The starting design is a nanobody directed against RaiA, a ribosome-associated translation inhibitor from Myxococcia. All structures and effects described here are predictions from a model, and none has been checked by experiment.

Target sequence: MATKPVVAISFKDIAVNESVRETLDLACARLAEEFPEITRFELTLSPDGSGFAAHAHVTGRNTDVPTHAQAPEIGEAAHALVDKLERQLRKVHDKHIFSPRRDAQKDPAKRRNGE

Starting nanobody: QVKLEESGGGLVQAGGSLRLSCAASGRTISTYVYGWFRQTPGKERELVAAIYWGGGRAHYADSVKGRFTISRDNAKSTVYLQMNSLKPEDTAVYYCAALDVKDFDIYWGPGTQVTVSS

The predicted pose of the binder on its target:
Amino acid sequence: MATKPVVAISFKDIAVNESVRETLDLACARLAEEFPEITRFELTLSPDGSGFAAHAHVTGRNTDVPTHAQAPEIGEAAHALVDKLERQLRKVHDKHIFSPRRDAQKDPAKRRNGE
Amino acid sequence: QVKLEESGGGLVQAGGSLRLSCAASGRTISTYVYGWFRQTPGKERELVAAIYWGGGRAHYADSVKGRFTISRDNAKSTVYLQMNSLKPEDTAVYYCAALDVKDFDIYWGPGTQVTVSS
Repeated sequence: MATKPVVAISFKDIAVNESVRETLDLACARLAEEFPEITRFELTLSPDGSGFAAHAHVTGRNTDVPTHAQAPEIGEAAHALVDKLERQLRKVHDKHIFSPRRDAQKDPAKRRNGE
Repeated sequence: QVKLEESGGGLVQAGGSLRLSCAASGRTISTYVYGWFRQTPGKERELVAAIYWGGGRAHYADSVKGRFTISRDNAKSTVYLQMNSLKPEDTAVYYCAALDVKDFDIYWGPGTQVTVSS
């Protein structure tokens, strides 16, 4: 399985902003190094009212994180998206590293014997 | 803000090697991600390699993995791109970039030409 993530950045219903794309490329490269389980970043920037929306869908082994952000300026929307994404990825990542044996913990009261 | 200056570009035959340097000066650099981008005429600038100054692993584009190595020397405030087994398709202007992860601001060097002849 390829370990280097695919980074796909799209501009929907707005012109491509090369500076934002380049910034997001570098930001995703950092996240890929911090979270090696990731295999794909899908990011979309689009208009939202008088401002901009940014959406991300980040996937990998045991990882499926949708994130969105809004801001008056496209660069601000991208920044907010990356900040939210990093926090969500850290929560998912830390859960897999620091989780006790939660999969061995079943609720015996819910498992009715004799079915 | 940070100021970046690349050096080490030039003409090299296919199969050869070059080492690019990016000298960083200015403000605190502990929160920066450094990257090398490259651009050929008529194409968008593409990320080649990246390294987090705070001690992360390096990141590489598929087209250069195994041939290029990004590294840093904190004492010299310098980022390097070692380019081995060069191919004509590696011909481009190479730019050093720094992203301040706190402010989400990107800074660019002026670029250095790399030309790989067949």

Residues are numbered sequentially along each chain, not by an antibody scheme. The nanobody lies along a target helix that includes Glu18 through Glu33. Its framework covers the early turns, where Glu44 and Arg45 form salt bridges with target Arg21 and Glu22, and Phe37 and Trp108 add packing. Farther along, the nanobody's Val33 and Leu99 meet target Leu26, while its Val33, Tyr52 and Val101 gather around target Arg30. Phe104 in CDR3 reaches across to a second target helix.

Each candidate is built on, and compared with, the best design so far, called the template. The starting design is the first template.

The first candidate, Val101→His in CDR3, is predicted to impair binding severely. Valine packs against target Arg30, whereas with histidine the model finds no reliable pose. A polar imidazole may be a poor replacement for a hydrocarbon resting on the arginine side chain. The template keeps valine.

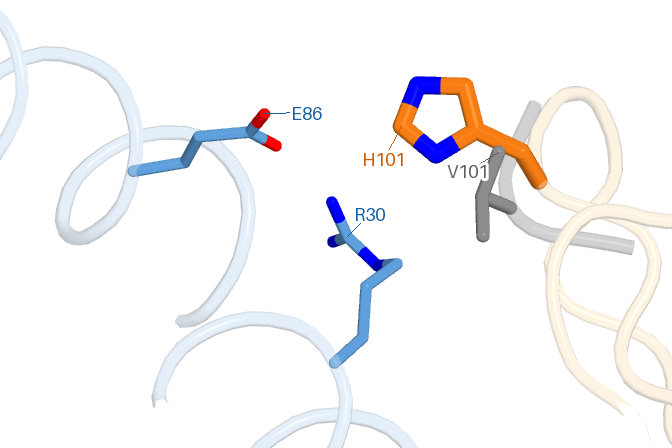
Val101→His near target Arg30 and Glu86, with the old side chain gray, the new one orange and target residues blue. Dashes in these pictures mark polar contacts in a single prediction; the text counts only contacts that most of the models share.

With Gly35→Tyr in CDR1, predicted binding is much weaker. Glycine only grazes target Leu26, and the tyrosine version has no convincing placement. The tight approach to the helix probably leaves no room for a ring, so glycine stays.

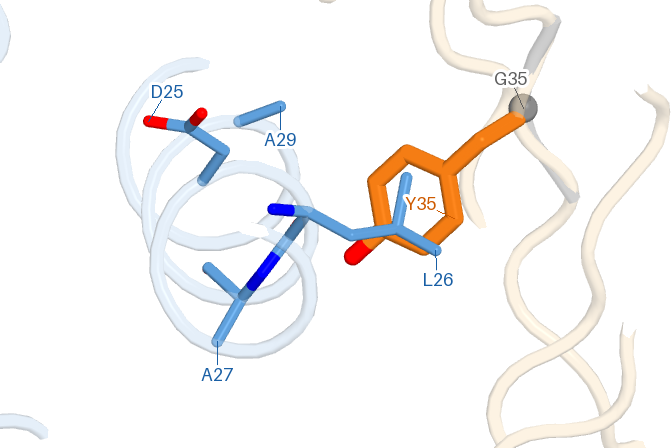
Gly35→Tyr, overlaid on the template's pose, near target Leu26 and Ala29.

Val33→Ala/Leu99→Gln ranks far worse and is set aside. In the template, Val33 in CDR1 contacts target Leu26 and Arg30, and Leu99 in CDR3 contacts target Leu26 and Ala27. The candidate cannot be docked with confidence. Shrinking one hydrophobic side chain and making the other polar plausibly strips the cover from Leu26, though their separate effects are unknown.

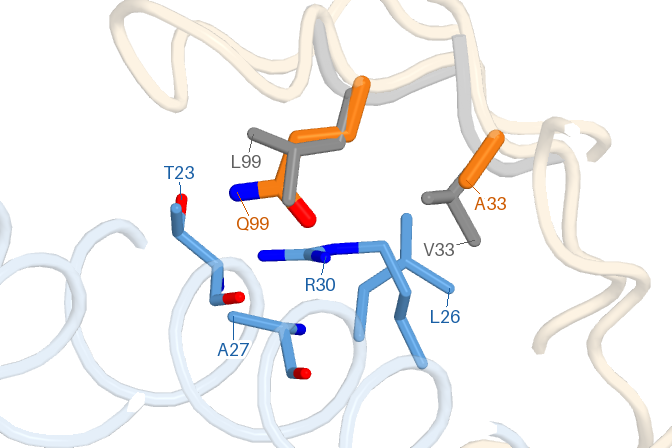
Val33→Ala/Leu99→Gln, overlaid on the template's pose, near target Leu26, Ala27 and Arg30.

Tyr52→Asn/Arg57→Gly, both in CDR2, comes out ahead in the prediction. Asparagine packs against target Arg30 as tyrosine does, and position 57 skims target Glu33 before and after. These contacts do not explain the gain, and neither mutation can be credited alone. Both enter the template.

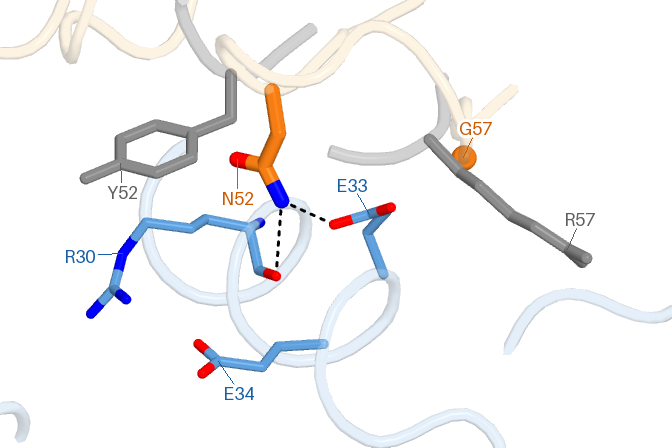
Tyr52→Asn/Arg57→Gly near target Arg30, Glu33 and Glu34.

Ala50→Phe, also in CDR2, is predicted to diminish binding sharply. Alanine lightly touches target Leu26 and Ala29, while phenylalanine leaves the complex without a dependable pose. The ring likely crowds the helix, and the mutation is dropped.

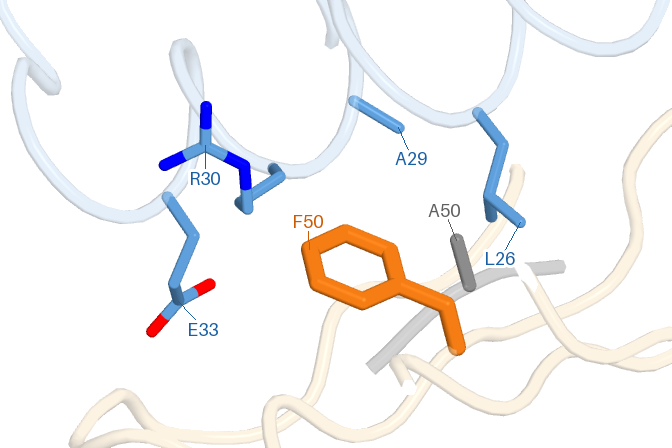
Ala50→Phe near target Leu26, Ala29 and Arg30.

The pair Gly57→Pro/Ala97→Arg falls far behind in the prediction and is discarded. Gly57 sits at the fringe of target Glu33, and Ala97, at the base of CDR3, just reaches target Leu26. With both changed, the pose becomes uncertain. Proline may strain CDR2, or arginine may force bulk and charge against the leucine, but the two causes cannot be separated.

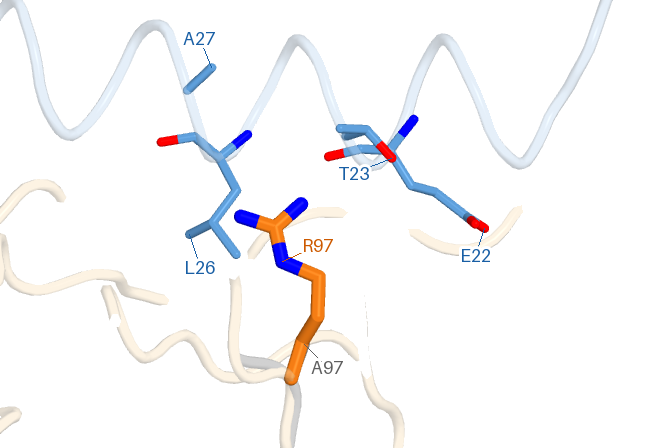
Ala97→Arg, overlaid on the template's pose, near target Glu22, Thr23 and Leu26.

For Gly35→Asp, predicted binding is far weaker. Glycine's faint contact with target Leu26 gives way to an unresolved complex. A carboxylate would be costly to bury beside a leucine, and since tyrosine also fares badly, lack of space may be the shared problem. Glycine remains.

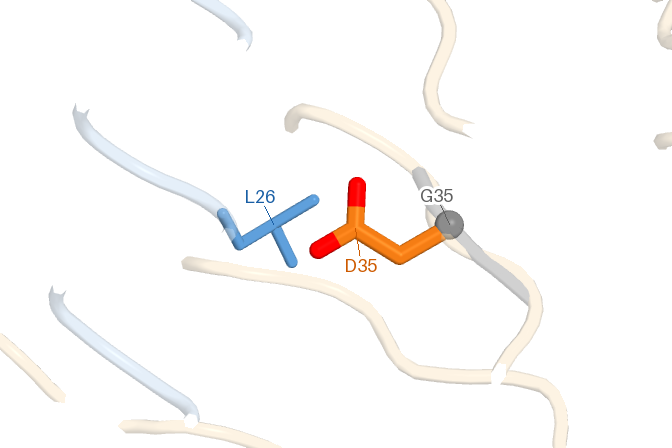
Gly35→Asp, overlaid on the template's pose, beside target Leu26.

His59→Ala in CDR2 ranks much worse. Histidine lies against target Ala29, which the shorter alanine hardly reaches. A small target residue offers little surface, so the nanobody apparently has to supply the reach. The template retains histidine.

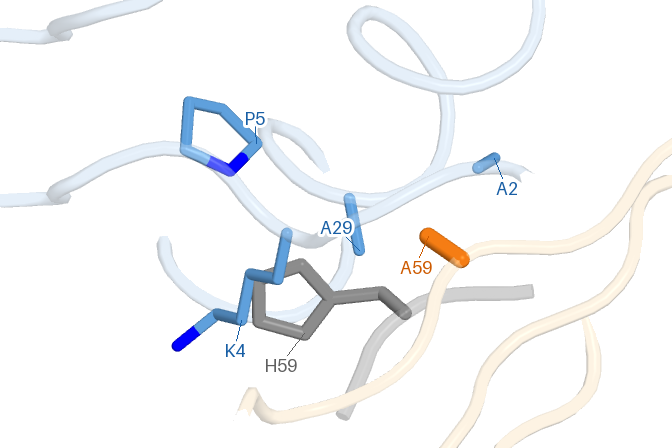
His59→Ala near target Ala29, Ala2, Lys4 and Pro5.

Ala50→Gly is predicted to impair binding greatly. Without the methyl group that brushes target Leu26 and Ala29, no trustworthy pose emerges. Taken with the phenylalanine result, this suggests a closely fitted space, although glycine could also loosen the backbone. Alanine is kept.

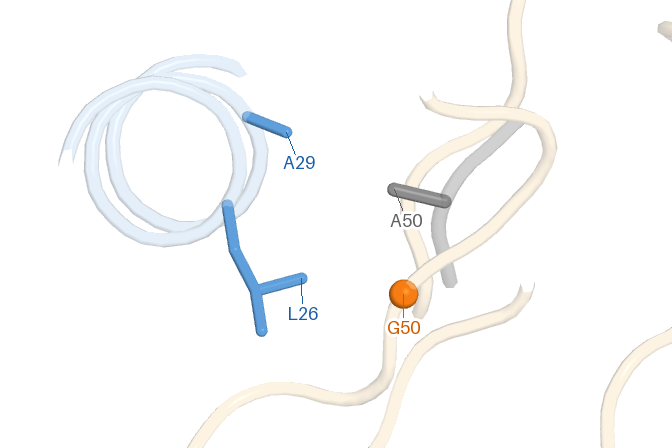
Ala50→Gly near target Leu26 and Ala29.

With Phe104→His in CDR3, the candidate comes out well behind in the prediction. Phenylalanine bridges the target's two helices, contacting Thr23 and Ala27 on one and Ala78, His79 and Val82 on the other. The histidine version has no secure placement, probably because a smaller, polar ring suits this largely nonpolar groove poorly. Phenylalanine stays.

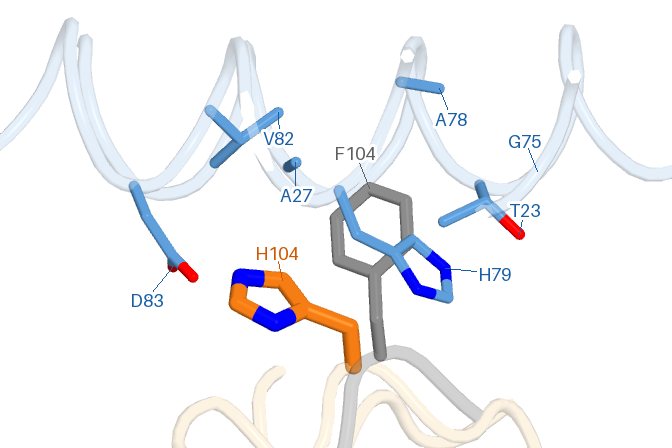
Phe104→His among target Thr23, Ala27, Ala78, His79 and Val82.

Val101→Trp is predicted to boost binding. Where valine packs only on target Arg30, tryptophan also reaches Ala27, Leu31, Val82 and Glu86, and hydrogen bonds to Glu86. The indole offers a broad nonpolar face plus an NH donor, a combination that histidine's smaller ring presumably cannot match. A backbone hydrogen bond between nanobody Lys102 and target His79 is lost, but the gains appear to outweigh it. Trp101 joins the template.

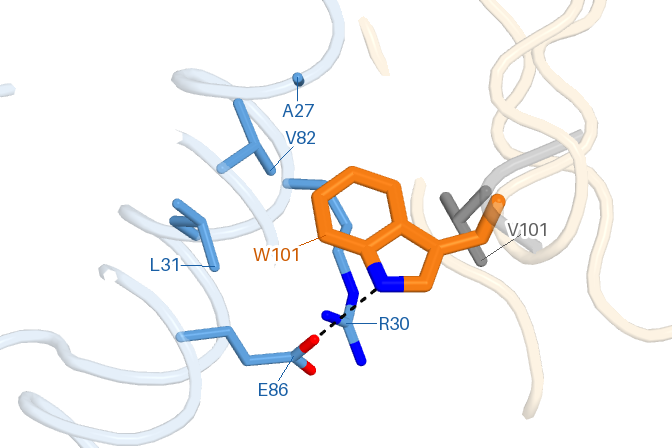
Val101→Trp among target Ala27, Arg30, Leu31, Val82 and Glu86.

Ala50→Ser gives much weaker predicted binding and is not adopted. Alanine's light contacts with target Leu26 and Ala29 disappear, serine finds no consistent partner, and the nanobody shifts on the target. Larger, smaller and more polar replacements all do badly here, which points to a site that fits a methyl group.

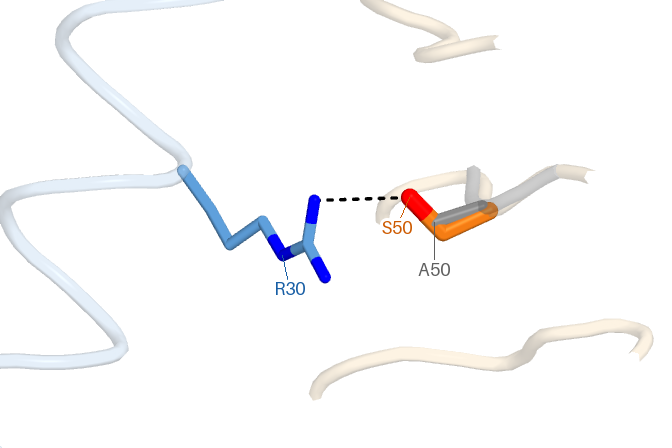
Ala50→Ser near target Arg30, with the earlier nanobody overlaid on the new pose.

Gly55→Thr in CDR2 is predicted to improve binding. Glycine has no persistent contact with the target, whereas threonine hydrogen bonds to target Glu33. A hydroxyl is a natural partner for a carboxylate, and this bond likely more than repays the loss of packing between nanobody Asn52 and target Arg30. Thr55 is carried forward.

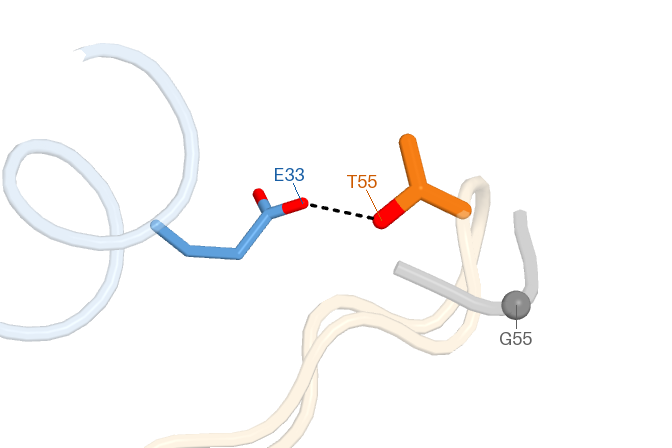
Gly55→Thr beside target Glu33.

Ile106→Tyr in CDR3 ranks far below the template. Isoleucine makes glancing contact with target Ser19, Glu22, Thr23 and Leu26, and with tyrosine the model cannot settle on a pose. The long, rigid ring may not fit against this stretch of helix, so isoleucine is retained.

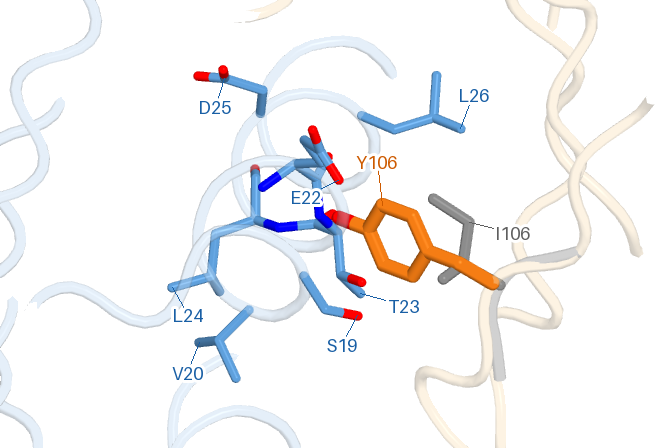
Ile106→Tyr, overlaid on the template's pose, near target Ser19, Glu22, Thr23 and Leu26.

Ile106→Leu leaves predicted binding about the same. Leucine packs more firmly than isoleucine on target Glu22 and Thr23. However, nanobody Arg45 loses its salt bridge to Glu22, and nanobody Phe104 loses contact with target Leu24. The gains and losses seem to cancel, and the template is unchanged.

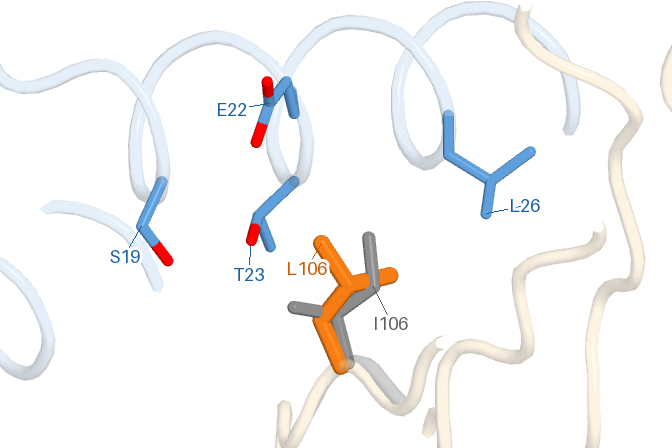
Ile106→Leu near target Ser19, Glu22, Thr23 and Leu26.

Phe104→Tyr is predicted to diminish binding substantially. Tyrosine keeps the contacts with target Thr23, Ala27, Ala78, His79 and Val82 but gives up Leu24, and nanobody Leu99 no longer packs on Thr23. These modest changes only partly explain so large a drop. As with histidine, a polar group may be unwelcome in the groove, and Phe104 is kept.

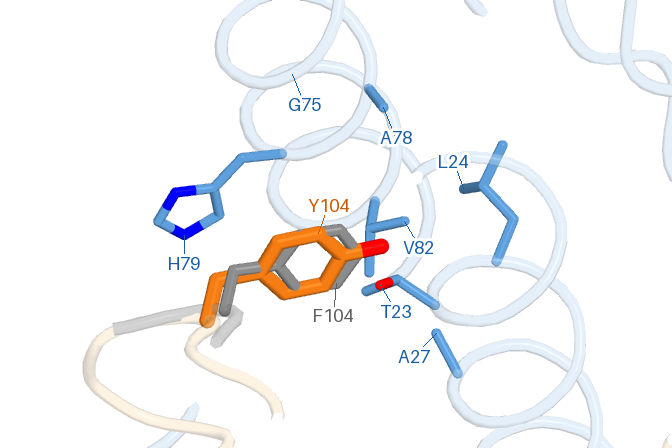
Phe104→Tyr among target Thr23, Leu24, Ala27, Ala78, His79 and Val82.

The best design overall carries Tyr52→Asn/Gly55→Thr/Arg57→Gly/Val101→Trp. It ranks far better than the starting nanobody, and its interface is predicted with confidence.

Final nanobody: QVKLEESGGGLVQAGGSLRLSCAASGRTISTYVYGWFRQTPGKERELVAAINWGTGGAHYADSVKGRFTISRDNAKSTVYLQMNSLKPEDTAVYYCAALDWKDFDIYWGPGTQVTVSS

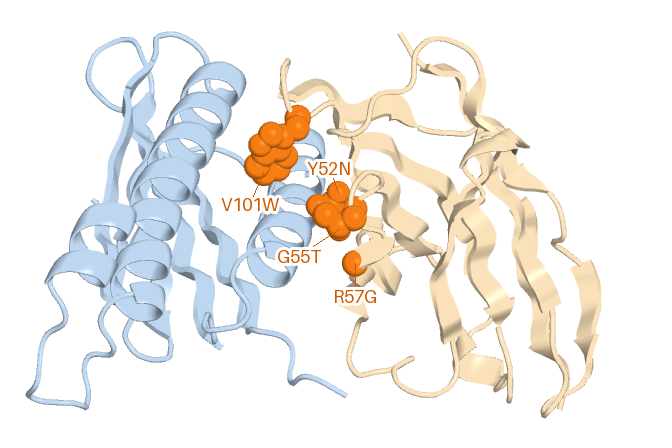
The final complex, with the target pale blue, the nanobody pale orange and the side chains that differ from the start as orange spheres.

Against this target, the predictions favor a close, nonpolar fit around its Leu26, supplied by the nanobody's Val33, Phe37, Leu47 and Leu99. Beside them, nanobody positions 35 and 50 do best as glycine and alanine, even though their contacts look minor. Between the target's helices, the preferred nanobody residues are phenylalanine at 104 and tryptophan at 101, the latter also bonding to target Glu86. Position 59 benefits from histidine's reach to target Ala29, and position 106 accepts isoleucine or leucine.

Polar contacts are favored toward the ends of the interface. In the final model, nanobody Asn52 and Thr55 both hydrogen bond to target Glu33. At the other end, nanobody Glu44 and Arg45 pair with target Arg21 and Glu22, although no candidate mutates that framework pair. The predictions argue against bulky rings at nanobody positions 35, 50 and 106, added charge or polarity beside target Leu26, polar rings at 104, histidine at 101, and trimming the side chains at 50 or 59.